A nanobody against an archaeal Lrp/AsnC ligand binding domain

The target is an Lrp/AsnC ligand binding domain-containing protein from a Candidatus Bathyarchaeota archaeon, possibly represented here by a single domain. Every structure and outcome below is a computational prediction, and none rests on a binding measurement.

Target sequence: MDAYILVNTDPGKIWDVAEKALEIKGVKMAHAVTGEFDVVIHVEFAKTDALSKIIKQVQAIKGVRKTQTLIAVPRPVRE

Starting nanobody: QVQLQESGGGLVQPGGSLRLSCSASGSVSLLIKMGWYRQALGKQRELVANIGFYGITKYIDSVKGRFTISRDNAKNMVYLQMNSLKPEDTAVYFCNANVKDLSEDGEFYDYWGQGTQVTVSS

Predicted structure:
Amino acid sequence: MDAYILVNTDPGKIWDVAEKALEIKGVKMAHAVTGEFDVVIHVEFAKTDALSKIIKQVQAIKGVRKTQTLIAVPRPVRE
Amino acid sequence: QVQLQESGGGLVQPGGSLRLSCSASGSVSLLIKMGWYRQALGKQRELVANIGFYGITKYIDSVKGRFTISRDNAKNMVYLQMNSLKPEDTAVYFCNANVKDLSEDGEFYDYWGQGTQVTVSS
């Protein structure tokens, strides 16, 4: 399963947060981005409790102000 | 499997300069952090400097202002420019890489080079 954690950071913390995010198990990649959010973190997980642990680790990174998590919705299998 | 190869060590007089290079080859996925450690005779290996994927650096106090770490992500290279060398900097310098394997469970692996000797003496 895949999720995307959208992060707003304190001023001057974007790259520090992106680097720290890459050190989290389950994080596939972290990018600094333009727009409303500052960092987008791609996460792969097997169970919802694993996702919750990753979110907590991201929120604990120094300079993280807020997060919003988007969980990828699989296309329904047709019969 | 990642292999690290250091180069650029040697003998230099106090106040001189050396530039260390390290190349990473093999099954390289994502080099999260690269760095340099050193081990003087009879001492434990210690961090000198490291650099993250986006270029965030960390140095031990004794080398700040004299050493500069840099990396080239396209070439999988890390460099250590060592200026104003002192006898206390004499050690074997080891390249280190922390690799995230994106093809598996996202596990982290540490790899080490064989080391290159730096000798600073009159």

Numbering is sequential along each chain, without antibody-specific conventions. The nanobody sits across a target helix bearing Trp15, Glu19, Leu22 and Glu23, the following loop, and the strand bearing Lys28 and Met29. In CDR1, Leu30 and Ile32 meet target Met29 and Leu22, while Lys33 pairs with Glu23. CDR2 wraps its backbone around target Glu19, and CDR3 covers the loop, with its Lys100 hydrogen-bonded to the target backbone. Each design is made from, and compared with, the best so far, called the reference. Replacements are always in the nanobody.

Design 1. The replacement p.Phe108Pro removes a CDR3 ring that rests against target Glu23 and Lys25. The predicted effect is positive, and this design becomes the reference. Proline only grazes Glu23, while nanobody Ile56 gains contact with target Asp16 and Tyr54 loses Leu22. An aromatic ring may be poorly suited to this charged patch, though the contacts offer no clear explanation.

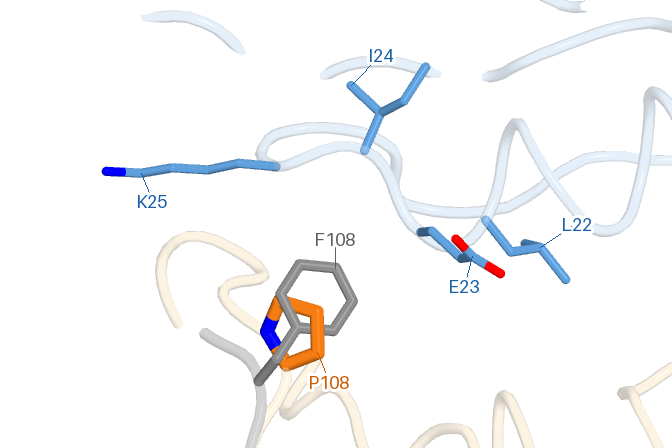
The site of p.Phe108Pro near target Glu23 and Lys25, with the old side chain gray, the new one orange and target residues blue. Only one of the repeated predictions is pictured each time, with dashes for its possible hydrogen bonds; some don't hold up in repeat predictions, and the text doesn't count them.

Design 2. In CDR2, p.Phe53Leu alters a residue that lies against target Leu22 and bonds to Glu19 through its backbone. The design scores below the reference. Leucine keeps both interactions, and nanobody Pro108 settles closer to target Glu23, so the contacts leave the decline unexplained.

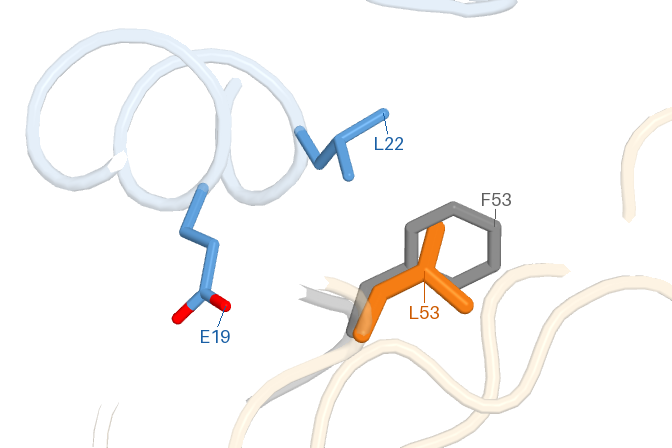
The replacement p.Phe53Leu beside target Glu19 and Leu22.

Design 3. The set p.Leu30Ser/p.Phe53Tyr/p.Tyr54Phe/p.Leu102Asn spans all the CDRs. Leu30 touches target Met29, Phe53 meets Glu19 and Leu22, Tyr54 hydrogen-bonds to the Ala30 backbone, and Leu102 holds Lys28. The combination is computed to be strongly unfavorable. Ser30 has no steady partner, Tyr53 loses the backbone bond to Glu19, Phe54 lacks the hydroxyl for Ala30, and Asn102 bonds to target Gly26 instead of Lys28. Any of these losses could contribute.

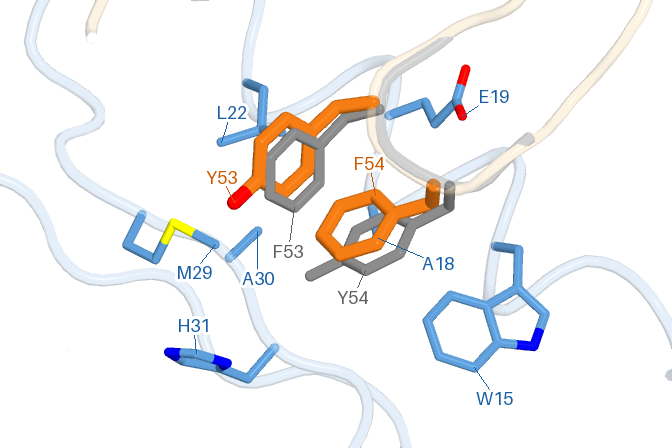
The replacements p.Phe53Tyr/p.Tyr54Phe among target Trp15, Glu19, Leu22, Met29 and Ala30.

Design 4. With p.Gly52Asn, a side chain appears at a CDR2 position that only brushes target Glu19. The predicted effect is negative. Asn52 hydrogen-bonds to Glu19, but the backbone bonds from nanobody Phe53 and Tyr54 to that residue disappear, and Lys33 switches its salt bridge from Glu23 to Glu19. The new bond appears to disrupt a better arrangement.

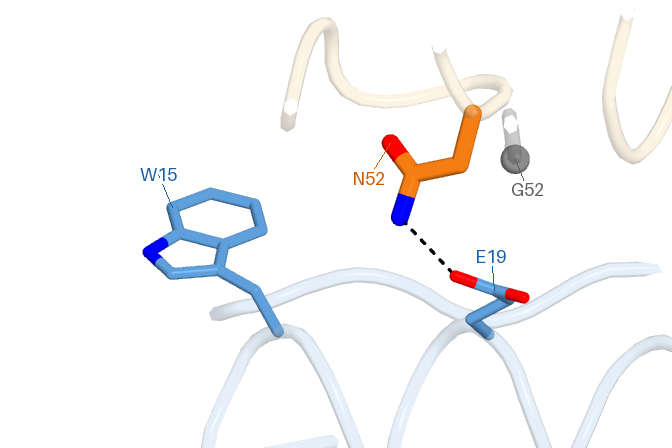
The replacement p.Gly52Asn with target Trp15 and Glu19.

Design 5. The next combination is p.Lys33Gln/p.Tyr54Pro/p.Asp105Gly/p.Glu107Phe. Lys33 pairs with target Glu23, Tyr54 lies along the helix, Asp105 pairs with Lys25, and Glu107 skims that same lysine. The design scores far below the reference, and no reliable placement emerges. Proline cannot donate a backbone hydrogen bond to Glu19, and the charges behind the salt bridges are gone, but the causes cannot be separated.

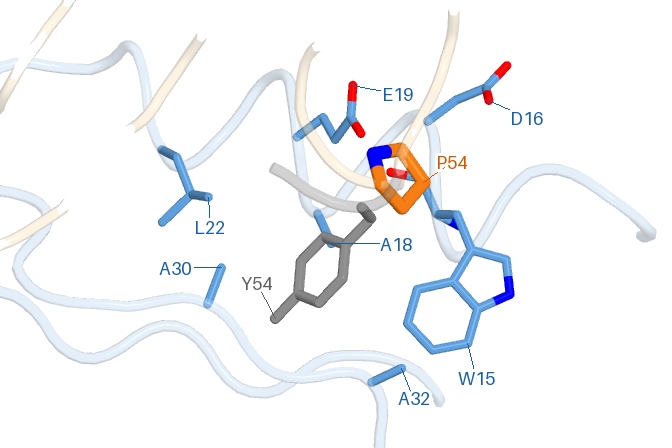
The replacement p.Tyr54Pro, laid onto the reference pose, near target Trp15, Ala18, Glu19 and Ala30.

Design 6. The replacement p.Pro108Arg puts a long, positive side chain where proline grazes target Glu23. The predicted effect is neutral, and proline stays. Arg108 lies against Glu23 and hydrogen-bonds to its backbone without forming a salt bridge. The tie suggests that proline's rigidity is not essential here.

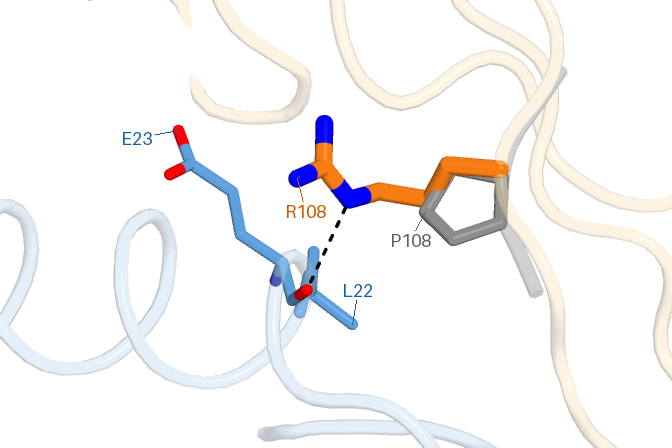
The replacement p.Pro108Arg beside target Leu22 and Glu23.

Design 7. In p.Tyr54Lys, the outgoing ring contacts target Trp15, Ala18 and Glu19, and its hydroxyl reaches the Ala30 backbone. This change is computed to be highly unfavorable, leaving the nanobody without a dependable pose. Despite the acidic residues nearby, a flexible cation probably cannot replace a broad ring that covers nonpolar surface and ends in a well-placed hydroxyl.

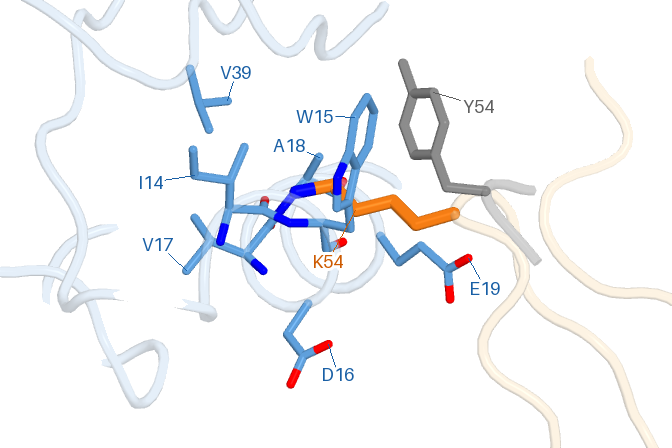
The replacement p.Tyr54Lys, superimposed on the reference pose, near target Trp15, Asp16, Ala18 and Glu19.

Design 8. A small polar side chain enters with p.Gly52Ser, at the glycine bordering target Glu19. The predicted effect is strongly negative, and the complex cannot be modelled with confidence. Since serine fares worse than the larger asparagine, bulk alone is an unlikely cause. The loop may need glycine's backbone freedom to fold around Glu19.

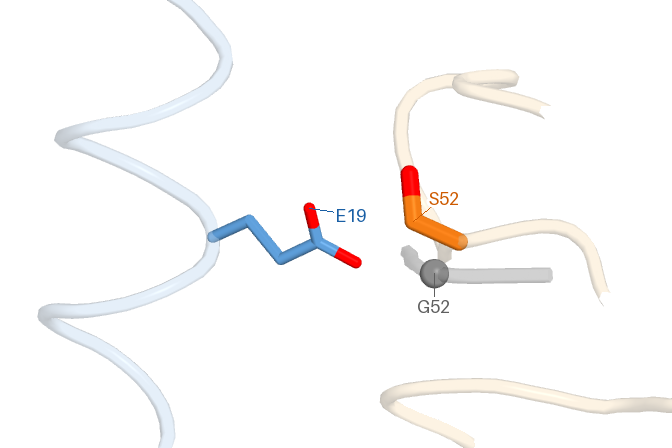
The replacement p.Gly52Ser next to target Glu19.

Design 9. In CDR1, p.Leu30Trp enlarges the residue resting on target Met29. The result scores far below the reference. Trp30 contacts Leu22 instead, and nanobody Phe53 loses its backbone bond to Glu19. The indole seems too large for the leucine's place and may disturb neighboring CDR2.

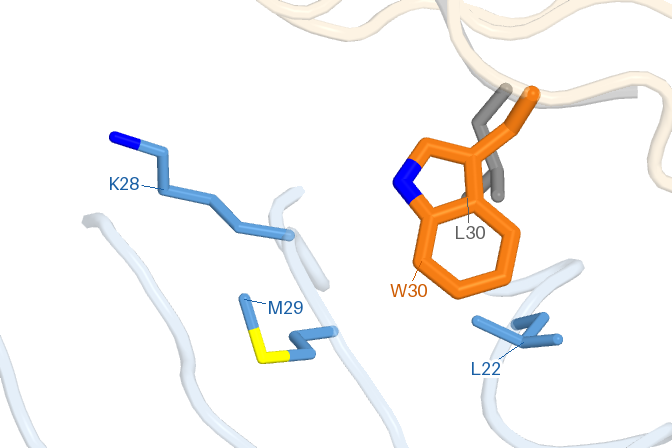
The replacement p.Leu30Trp near target Leu22, Lys28 and Met29.

Design 10. The replacement p.Glu104Lys reverses a CDR3 charge in marginal contact with target Glu44. The design scores level with the reference and is not retained. Lys104 finds no lasting partner, so the position is probably too peripheral for charge complementarity to matter.

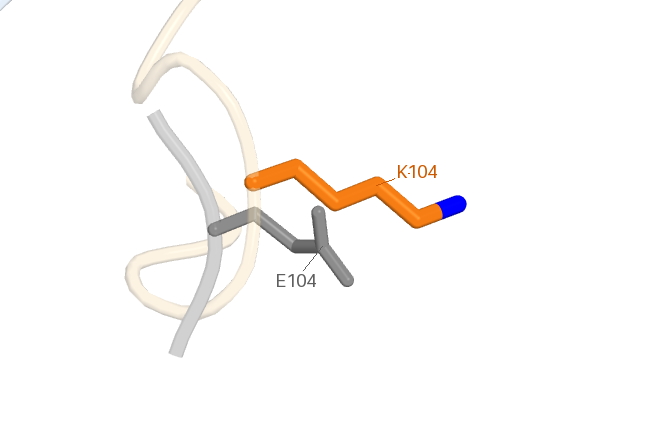
The replacement p.Glu104Lys, with no target residue close enough to be drawn.

Design 11. The set p.Asn98Arg/p.Leu102Arg/p.Asp105Gly/p.Gly106Tyr lies wholly in CDR3. Asn98 has no steady target contact, Leu102 holds Lys28, Asp105 pairs with Lys25, and Gly106 skims Lys25 and Gly26. The combination is computed to be favorable and becomes the reference. Arg98 forms a salt bridge with target Glu23, and Arg102 with Glu44. Gly105 and Tyr106 bond backbone to backbone with Gly26, while the tyrosine ring spreads over Gly26, Val27, Lys28 and Glu44. Nanobody Phe53 also regains target Met29. Together these gains plausibly outweigh the surrendered contacts, although no single replacement can be credited.

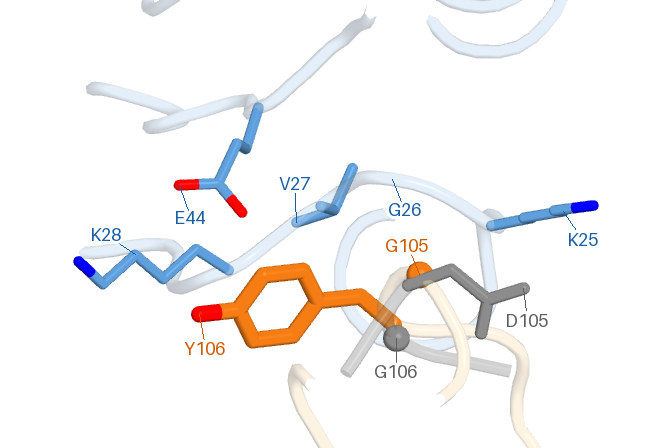
The replacements p.Asp105Gly/p.Gly106Tyr along target Lys25, Gly26, Val27, Lys28 and Glu44.

Design 12. The replacement p.Pro108Gln changes a proline that now rests against target Glu23. The predicted effect is negative. Glutamine bonds to the Glu23 backbone, but the salt bridges of nanobody Arg98 and Arg102 vanish, as does the bond from Tyr106 to target Gly26. Arginine made the same local contacts harmlessly in the earlier setting, so the cost probably comes from unsettling the remodelled CDR3.

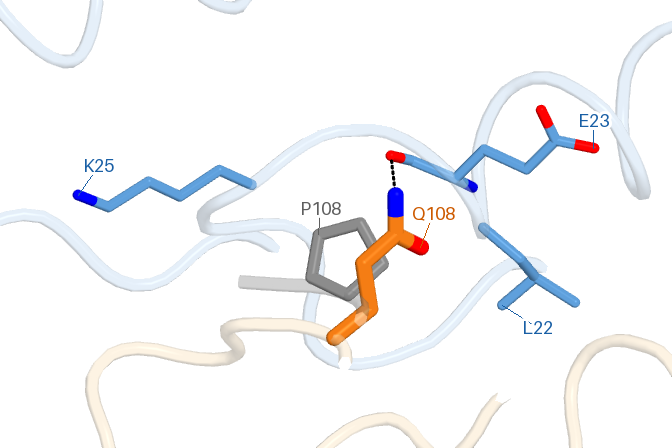
The replacement p.Pro108Gln near target Leu22, Glu23 and Lys25.

Design 13. The combination p.Arg98Gln/p.Lys100Met/p.Arg102His/p.Gly105Leu alters the arginines paired with target Glu23 and Glu44, the lysine bonded to the backbone of Leu22, Ile24 and Val27, and the glycine bonded to Gly26. It scores far below the reference. Both salt bridges disappear, and Met100 lies against Lys28 without the lysine's hydrogen bonds, while Leu105 keeps the link to Gly26. Lysine's ammonium group suits the carbonyls exposed at a helix end, so its loss may matter, but it is not tested alone.

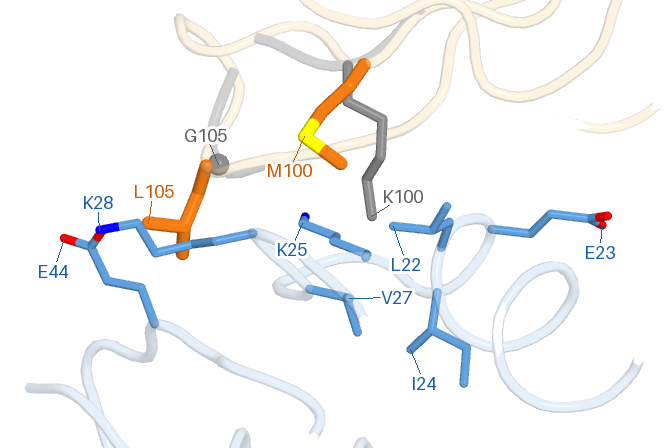
The replacements p.Lys100Met/p.Gly105Leu near target Leu22, Ile24, Val27 and Lys28.

Design 14. The replacement p.Phe53Leu returns, now with the phenylalanine touching target Met29 as well as Leu22 and Glu19. This time it is computed to be neutral, and phenylalanine stays. Leucine preserves all these contacts, and nanobody Lys100 adds contact with Leu22. The contrast with design 2 suggests that tolerance here depends on the rest of the interface.

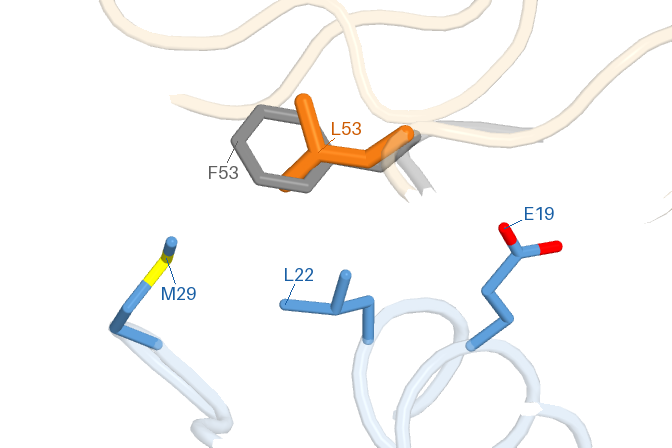
The replacement p.Phe53Leu among target Glu19, Leu22 and Met29.

Design 15. With p.Tyr106Phe, the hydroxyl is removed from the ring covering target Gly26, Val27, Lys28 and Glu44. The design scores about the same as the reference, which is kept. Phe106 covers the same surface and retains the backbone bond to Gly26, so the hydroxyl appears dispensable.

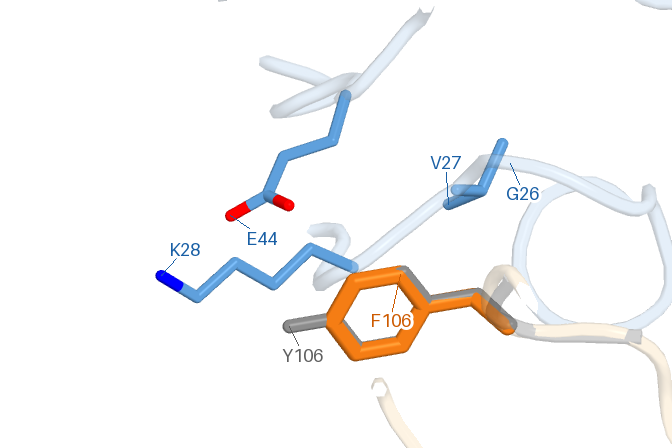
The replacement p.Tyr106Phe over target Gly26, Val27, Lys28 and Glu44.

Design 16. The set p.Tyr54Gln/p.Ile56Arg/p.Arg102His/p.Pro108Trp changes the CDR2 residues lying against target Trp15 and Glu19, the arginine paired with Glu44, and the proline on Glu23. The predicted effect is strongly negative. Arg56 gains salt bridges with target Asp16 and Glu19, and Gln54 and Trp108 bond to the backbone of Ala32 and Glu23, respectively. However, every CDR2 backbone bond to Glu19 is lost, and His102 has no steady partner. The new polar contacts apparently cannot compensate, though the blame cannot be apportioned.

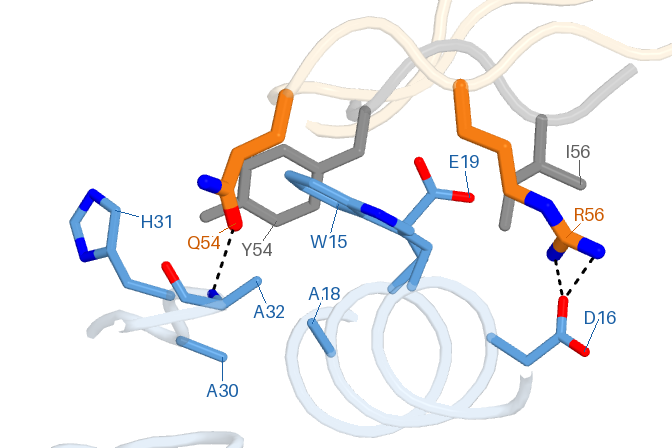
The replacements p.Tyr54Gln/p.Ile56Arg near target Trp15, Asp16, Glu19, His31 and Ala32.

The best overall is design 11, which carries p.Asn98Arg/p.Leu102Arg/p.Asp105Gly/p.Gly106Tyr/p.Phe108Pro. It scores far above the starting nanobody, and its interface is predicted with confidence.

Final nanobody: QVQLQESGGGLVQPGGSLRLSCSASGSVSLLIKMGWYRQALGKQRELVANIGFYGITKYIDSVKGRFTISRDNAKNMVYLQMNSLKPEDTAVYFCNARVKDRSEGYEPYDYWGQGTQVTVSS

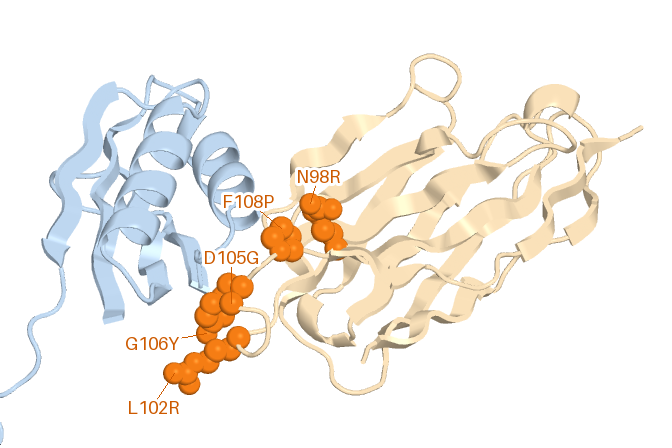
The whole final complex, with the target pale blue, the nanobody pale orange and side chains that differ from the start as orange spheres.

Against this target, the predictions favor a CDR2 whose backbone, from position 53 to 56, hydrogen-bonds to Glu19. The best-supported choices are glycine at 52 and tyrosine at 54, the latter lying against target Trp15 and Ala18 and reaching the Ala30 backbone. The nonpolar patch of target Leu22 and Met29 is best served by leucine at nanobody position 30 and phenylalanine at 53, where leucine is tolerated only in the later setting.

The favored design also places Lys33 and Arg98 against target Glu23, Arg102 against Glu44, and Lys100 at the helix end, although these residues are only ever changed in groups. Beside the target loop it has glycine at 105, an aromatic ring of either tyrosine or phenylalanine at 106, and proline at 108. The predictions argue against a side chain at 52, tryptophan at 30, lysine at 54, glutamine at 108, and new polar contacts that displace the existing bonds to Glu19.